An arginine sits in a loop on the surface of our target, with a glutamate close by, so anything approaching this spot meets both charges at once. The target is an HTH LytTR-type domain-containing protein from Paenibacillus, possibly just one domain of it, and the binder is an 83-residue minibinder. Every complex here is a computer model, and every outcome a prediction, never a measurement.

Here is the target: MSMISATTDLEGQSGLVPVRGEDIIFLGTDSSSSIILLHTLDSVFYTTGTLKYWTRVLNASGYTFYLADRNNSINIHNIVEINSLLKVAYFERERTKDSKYCTMSKSGIKKVCQLVGELNTSVVFN

And here is the starting binder: MSVEDFIAEIQKEIEKAKDVYEQHFVLEHRLVQARLAGEIDEKEMKEILDRLGRRVAKQNGFSPKEYIAHFLSAVENKLAAAQ

The predicted pose of the binder on its target:
């Protein structure tokens, strides 16, 4: 649906590449900068701004991202499994050691579980 | 492979893990795969979980009882789904 222009490196030396909004599993931030990480299943892409801004932009574009903690905004429709004890979301059924996960705050996981239930996704709750 | 051999192998992998999320993945993956392959039964899996899951929980600030109960429930769901 929407394409985001981002880089493949922190420094912007790669130039811009298109990233599909539907491929983003979650947004992250670098703790000390205005760099936003666009996580896909296999890669990370970089842009500037804030998690709040990008969450708003993507949701205005028809996606459902939620700020699940101070450092992560999760694409609700890409969640496959939630672990309630560890407070993490997973994005693949068949996982390996290198498979990505996204952490959530205590309050964040409650809201994410509500959103997942309302959107009627096939999410496994553990 | 004996229960003690499984414990020794999994413990080595857990010791190399960088955080609780990797430790949990290793323990879950190894136990689910061994159950699906028929290499261990339910009783043997619970014995391994009681010994290694308690360690993972203590090292990461979880109640061992809560962690083990949650872990066992999740694994049983995965095994049932594989049928």
């Amino acid at each position: 649906m929407s394409m985001i222009s981002a880089t493949t490196d922190l420094e912007g030396q790669s130039g811009l590449v298109p990233v599909r909004g539907e491929d983003i599993i979650f947004l992250g931030t670098d703790s000390s900068s205005s760099i936003i990480l666009l996580h896909t299943l296999d890669s990370v892409f970089y842009t500037t701004g804030t998690l709040k801004y990008w969450t708003r932009v993507l949701n205005a574009s028809g996606y459902t991202f939620y700020l699940a903690d101070r450092n992560n905004s999760i694409n609700i429709h890409n969640i496959v499994e939630i672990n309630s004890l560890l407070k993490v979301a997973y994005f693949e059924r068949e996982r390996t050691k290198d498979s990505k996960y996204c952490t959530m705050s205590k309050s964040g996981i409650k809201k994410v579980c509500q959103l997942v239930g309302e959107l009627n996704t096939s999410v496994v709750f553990n | 492979m004996s229960v003690e051999d499984f414990i020794a192998e999994i413990q080595k992998e857990i010791e190399k893990a960088k955080d609780v999320y990797e430790q949990h993945f290793v323990l879950e993956h190894r136990l689910v795969q061994a159950r699906l392959a028929g290499e261990i039964d339910e009783k043997e899996m619970k014995e391994i979980l009681d010994r290694l899951g308690r360690r993972v929980a203590k090292q990461n600030g979880f109640s061992p009882k809560e962690y083990i109960a949650h872990f066992l429930s999740a694994v049983e769901n995965k095994l049932a789904a594989a049928q």

That arginine is the target's Arg95, and its neighbor is Glu81. The binder faces them with Glu28 from helix 2 and Lys78 from helix 4, each forming a salt bridge with one while lying near the like charge of the other. Helix 2 also reaches the target's Val88, Lys97 and Tyr101, while helix 4 runs past its Leu85 and Asn126. All substitutions are in the binder, and we compare each mutant with the reference, meaning the best design so far.

Following p.His70Asn + p.Ala74Ile, the binder is predicted to bind about as strongly as before. Both positions are in helix 4. His70 hydrogen-bonds to the target's Ser84 and the backbone of Asn126; the smaller asparagine bonds to Asn83 instead and still touches Leu85. Isoleucine rests on Asn126, as alanine does. Gains and losses may cancel, and we keep the starting design.

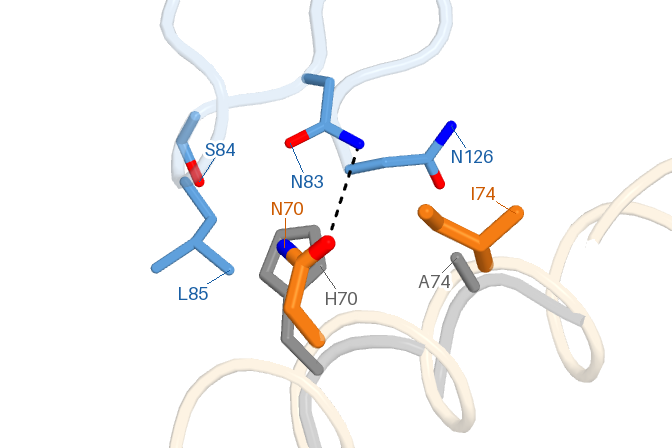
Here is p.His70Asn + p.Ala74Ile near target Asn83, Ser84, Leu85 and Asn126, with old side chains gray, new ones orange and target residues blue. Each close-up shows one of several predicted models, with close polar atoms joined by dashes; the discussion ignores those that don't recur across predictions.

The mutant p.Tyr21Trp + p.Phe25Tyr is a far weaker binder in the prediction. In helix 2, Tyr21 lies against the target's Leu86, Val88, Tyr101 and Thr103, and Phe25 against Arg95, Thr96 and Lys97. With both rings enlarged, the model finds no reliable placement for the binder. Crowding is plausible, though we cannot say at which position.

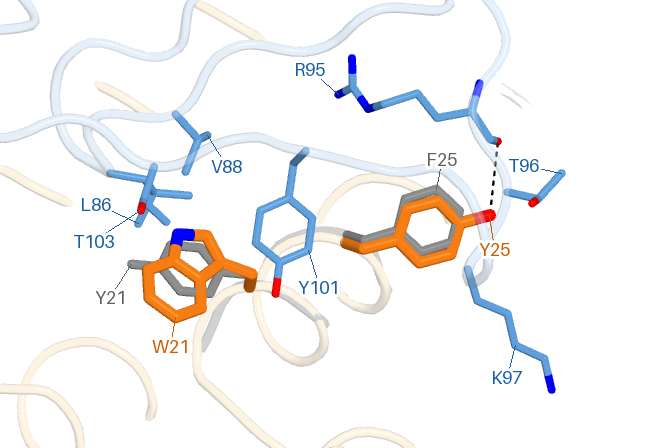
We see p.Tyr21Trp + p.Phe25Tyr with target Leu86, Val88, Arg95, Lys97 and Tyr101.

With p.Glu28Ser + p.Ala74Gln, computed binding is greatly reduced. Serine is short and uncharged, and the salt bridge to the target's Arg95 disappears with nothing lasting in its place. Glutamine still touches Asn126, but the binder's His70 stops packing there. The missing charge pair is a likely cost, although glutamine could contribute.

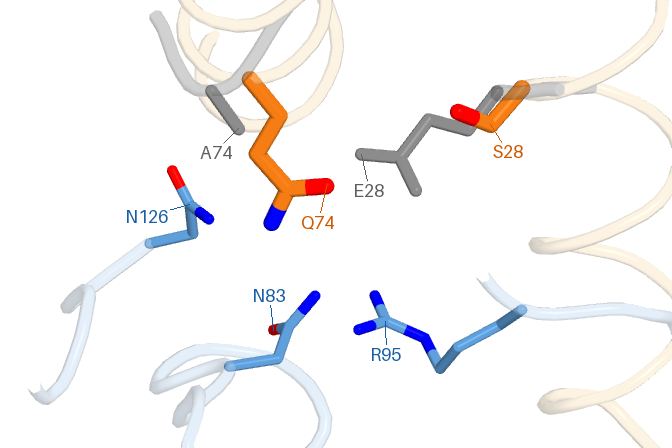
This is p.Glu28Ser + p.Ala74Gln beside target Asn83, Arg95 and Asn126.

Probably, p.Asn77Phe + p.Lys78His leaves the binder holding the target much less tightly, the model says. In helix 4, Asn77 only grazes the target's Asn126, whereas phenylalanine reaches Val124. Next door, the mostly neutral histidine turns the salt bridge with Glu81 into a hydrogen bond. The new hydrophobic contact seems poor compensation for that charge.

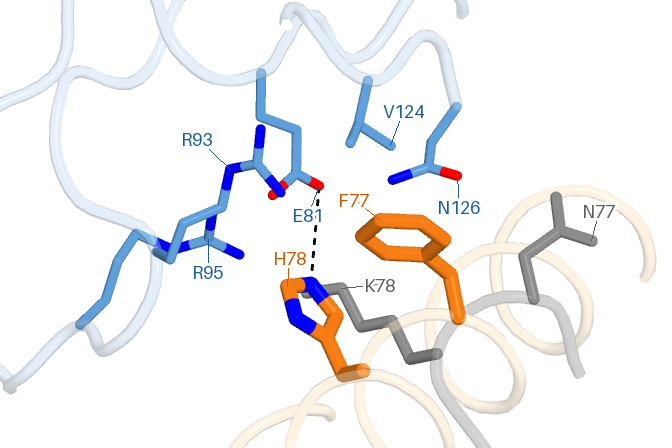
Here p.Asn77Phe + p.Lys78His appears with target Glu81, Arg95, Val124 and Asn126.

The p.Glu22Asp + p.Phe62Tyr mutant is expected to bind more strongly than the reference. Glu22, in helix 2, has no persistent partner, and the shorter aspartate just brushes the target's Tyr101. At loop position 62, tyrosine covers Leu85 and Leu86 as phenylalanine does, keeping a flat ring against the leucines. Such similar contacts don't explain the gain. We carry both substitutions forward in our new reference.

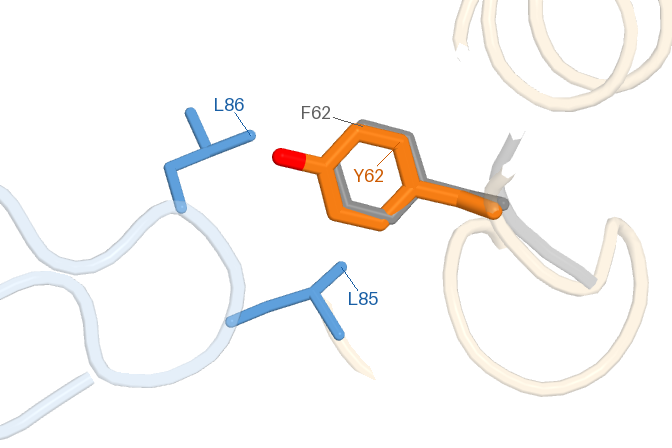
This view shows p.Phe62Tyr with target Leu85 and Leu86.

Modeling suggests that, upon p.Phe25Asn + p.Ala74Val, the binder gains affinity. Asparagine gives up the ring's packing on the target's Arg95 and Thr96, keeps Lys97, and hydrogen-bonds to the backbone of Ser99. A small amide may suit this polar loop, and valine offers Asn126 more surface than alanine.

Around them, the binder's Asp22 now bonds to Tyr101 and its Val26 meets Lys97, although His70 loses its bond to Ser84 and Glu28 sits close to the like-charged Glu81. The two substitutions share the credit, and this mutant becomes the reference.

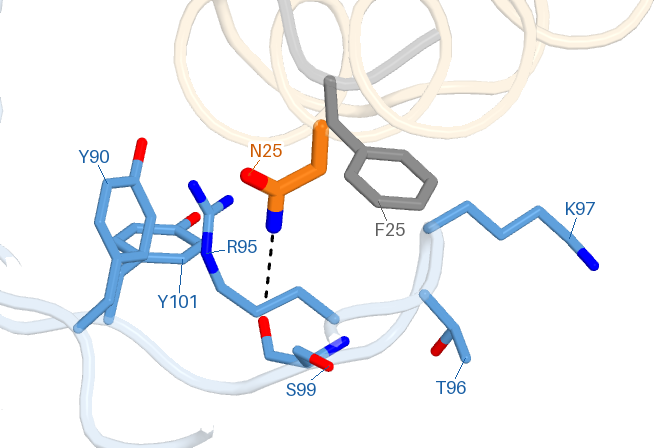
Here is p.Phe25Asn among target Tyr90, Arg95, Thr96, Lys97, Ser99 and Tyr101.

Following p.Tyr21Phe + p.His29Tyr, predicted binding is about as strong as before. Without the hydroxyl, ring 21 still lies on the target's Val88, Tyr101 and Thr103, and it touches Leu86 too. Further along helix 2, His29 bonds to the Arg95 backbone and touches Thr96; tyrosine trades that bond for packing on Lys97. The binder's Asn25 switches its hydrogen bond from Ser99 to Tyr90. The hydroxyl at 21 looks dispensable, and the reference stands.

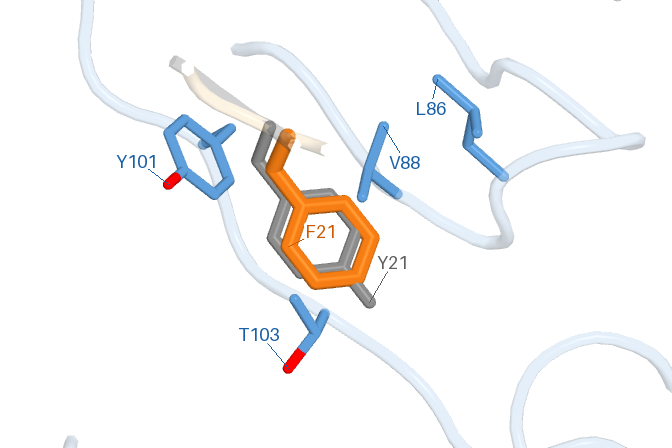
We see p.Tyr21Phe against target Leu86, Val88, Tyr101 and Thr103.

The pair p.Tyr21Leu + p.His29Arg leaves us with a weaker binder, as modeled. Leucine touches the target's Leu86, Val88 and Tyr101 but misses Thr103. Arginine packs on Thr96 and Lys97 without the backbone bond, bringing positive charge to an already basic loop. The binder's Asp22 lets go of Tyr101, and Asn25 leaves Lys97 and Ser99 for Tyr90. A new bond from Tyr62 to the Leu85 backbone apparently cannot make up the difference.

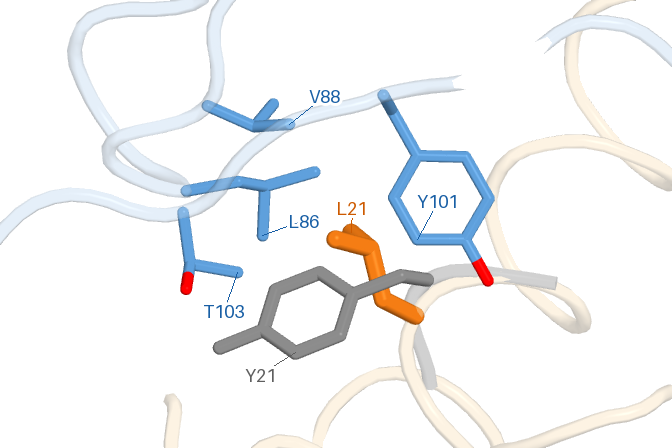
This is p.Tyr21Leu with target Leu86, Val88, Tyr101 and Thr103.

After p.Lys18His + p.Asp19Ser, computed binding is essentially unaltered. These residues occupy the loop before helix 2. Lys18 hardly reaches the target's Tyr101, and histidine makes no stable contact. Serine preserves the hydrogen bond from position 19 to Tyr101, suggesting that a short polar group is enough, charged or not. We keep the reference.

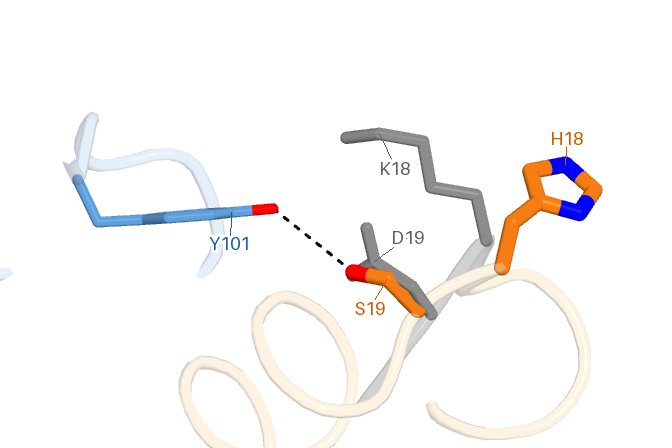
Here p.Lys18His + p.Asp19Ser is shown beside target Tyr101.

In the prediction, p.Glu28Gly + p.Glu66Gly probably leaves the binder gripping much less tightly. We remove the side chain that pairs with the target's Arg95 and, in helix 4, one that leans on Leu85. No trustworthy complex emerges. Glycine also tends to destabilize helices, so the damage may extend to the binder's own fold.

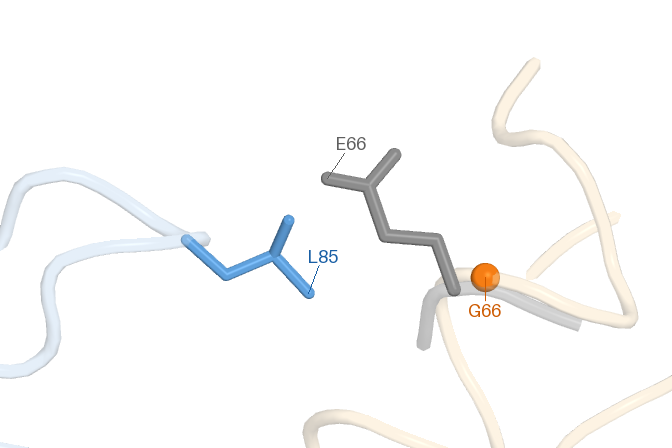
This shows p.Glu66Gly near target Leu85, overlaid on the reference pose.

We expect the p.Tyr21Phe + p.Glu28Ala mutant to bind far more weakly than the reference. Its position on the target is uncertain, so we have no new contacts to read. But we have seen Phe21 tolerated in another pairing, and alanine is comfortable in a helix. That points toward the loss of the carboxylate facing the target's Arg95.

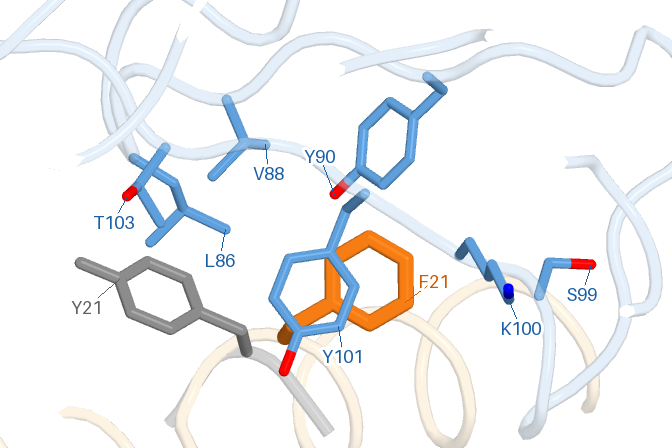
Here is p.Tyr21Phe, overlaid on the reference pose, with target Leu86, Val88, Tyr101 and Thr103.

Modeling indicates that, upon p.Asp19Glu + p.His70Tyr, the binder loses a great deal of affinity. The longer glutamate only skims the target's Tyr101, where aspartate makes a hydrogen bond. Tyrosine keeps histidine's contacts and adds packing on Asn83 and a bond to the Ser84 backbone. Yet the binder's Asn25 loses Ser99 and its Glu66 loses Leu85. Perhaps the larger ring fits only by shifting the rest of the interface.

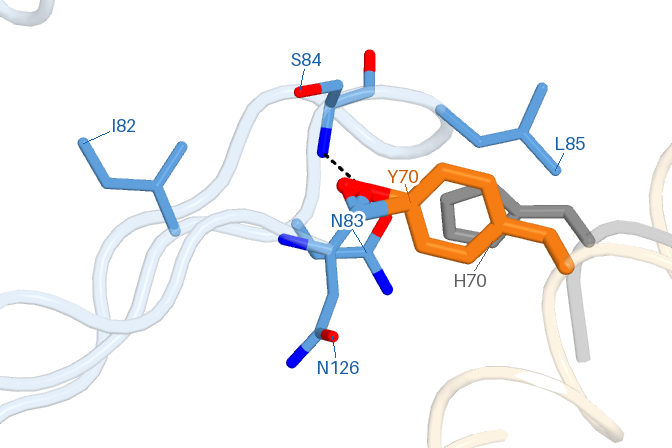
We see p.His70Tyr with target Asn83, Ser84, Leu85 and Asn126.

Following p.His24Tyr + p.Val26Met, the binder is predicted to bind much more weakly. In helix 2, His24 touches the target's Leu86; tyrosine adds Leu85 and a hydrogen bond to Asn83. Methionine, however, fails to hold valine's contact with Lys97. The binder's Asp22 releases Tyr101, and Asn25 abandons Lys97 and Ser99 to bond with Arg95. Again, local gains seem to come at the expense of neighboring contacts.

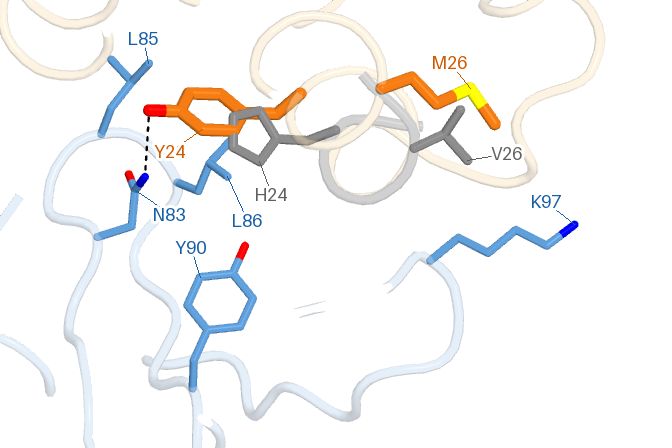
This is p.His24Tyr + p.Val26Met near target Asn83, Leu85, Leu86 and Lys97.

The substitutions p.Glu66Tyr + p.Val74Leu leave a far weaker binder, by computation. Glu66 rests on the target's Leu85 and Val74 on Asn126, and with both replaced the model cannot settle on a binding arrangement. Helix 4 may lack room for a ring at 66, or for leucine's shape at 74, even though isoleucine is accommodated there in an earlier mutant.

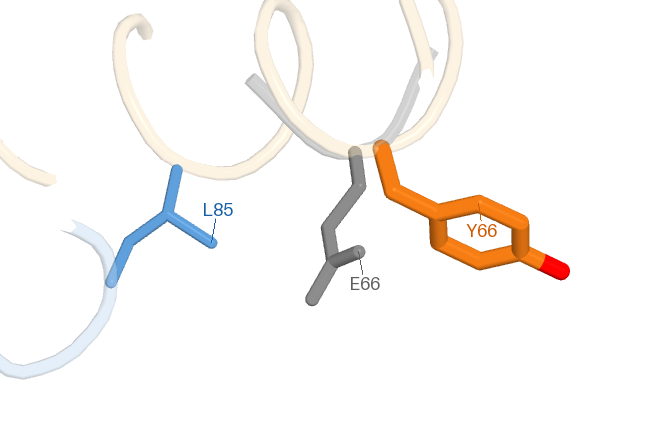
Here p.Glu66Tyr is overlaid on the reference pose beside target Leu85.

With p.Asn25Arg + p.Val74Glu, predicted binding drops steeply, and no dependable placement is found. Arginine puts a long, positive side chain where asparagine fits against the target's Lys97 and Ser99. Glutamate replaces a compact nonpolar contact with a negative charge beside Asn126, the end of the target chain as modeled. Either could be repelled.

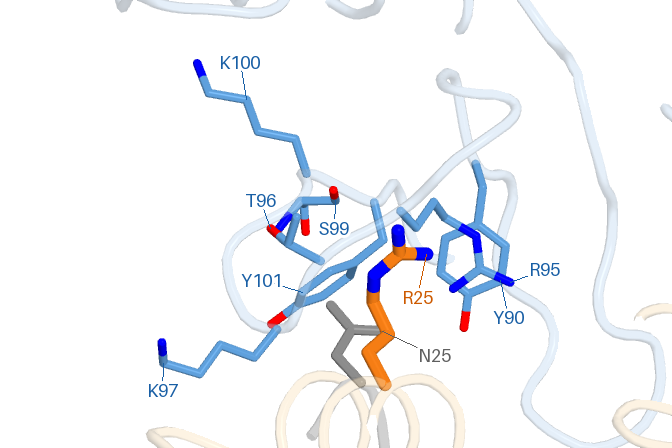
This shows p.Asn25Arg, overlaid on the reference pose, among target Arg95, Lys97, Ser99 and Tyr101.

Probably, p.Tyr21Gln + p.Val26Met leaves the modeled binder attached much less tightly. Glutamine reaches the same target residues as tyrosine, Val88, Tyr101 and Thr103, but a flexible amide presumably covers them less well than a ring. Methionine scarcely meets Lys97, and the binder's Asn25 loses Lys97 and Ser99. That loss accompanies both Met26 mutants, so methionine is also under suspicion.

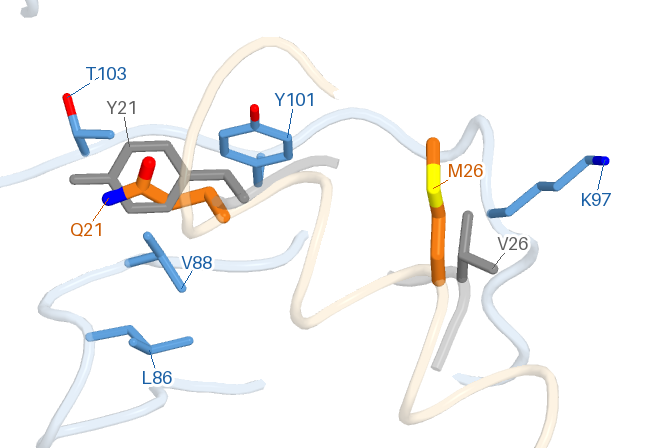
We see p.Tyr21Gln + p.Val26Met with target Val88, Lys97, Tyr101 and Thr103.

The p.Val20Phe + p.Glu28Arg mutant is expected to show far weaker binding than the reference, and it yields no convincing complex. Val20, in helix 2, has only a glancing contact with the target's Leu86, and phenylalanine adds considerable bulk. Arginine at 28 might suit Glu81, but it confronts Arg95 with a like charge where the reference has a salt bridge.

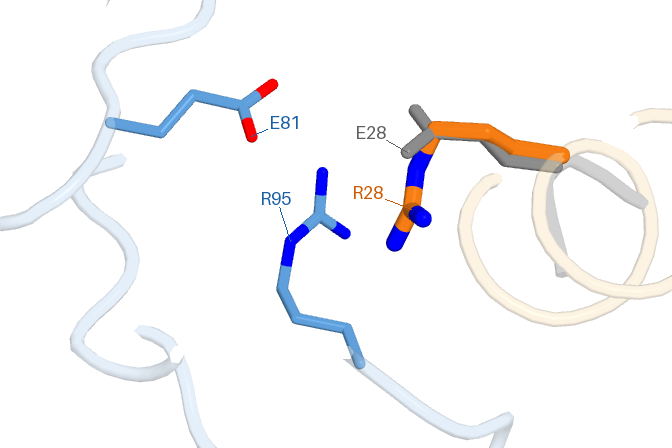
Here is p.Glu28Arg, overlaid on the reference pose, near target Glu81 and Arg95.

So our best design carries p.Glu22Asp + p.Phe25Asn + p.Phe62Tyr + p.Ala74Val. It is predicted to bind far better than the starting binder, and its interface is modeled with confidence.

Its sequence is: MSVEDFIAEIQKEIEKAKDVYDQHNVLEHRLVQARLAGEIDEKEMKEILDRLGRRVAKQNGYSPKEYIAHFLSVVENKLAAAQ

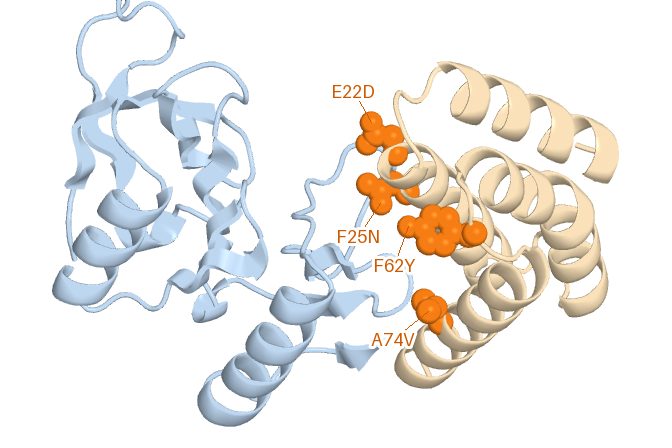
This is the whole final complex, target pale blue and binder pale orange, with side chains that differ from the start as orange spheres.

What does this target want, then? Remembering that the substitutions all come in pairs, we can say the predictions favor complementary charges: the binder's Glu28 against the target's Arg95, and Lys78 against Glu81. Every mutant that replaces either fares far worse.

They favor a tyrosine or phenylalanine ring at binder position 21, over the target's Val88, Tyr101 and Thr103, and a ring at 62, tyrosine in our best design, over Leu85 and Leu86. Short polar side chains at binder positions 19, 22 and 25 supply hydrogen bonds to the target's Tyr101 and the Ser99 backbone. Compact, beta-branched residues suit binder position 26, against Lys97, and position 74, against Asn126.

The predictions discourage glycines in the contacting helices, arginine facing the target's basic loop, and extra bulk such as tyrosine at binder positions 24, 66 or 70. Above all, they favor keeping the existing fit intact over a new contact that costs the binder its hold elsewhere.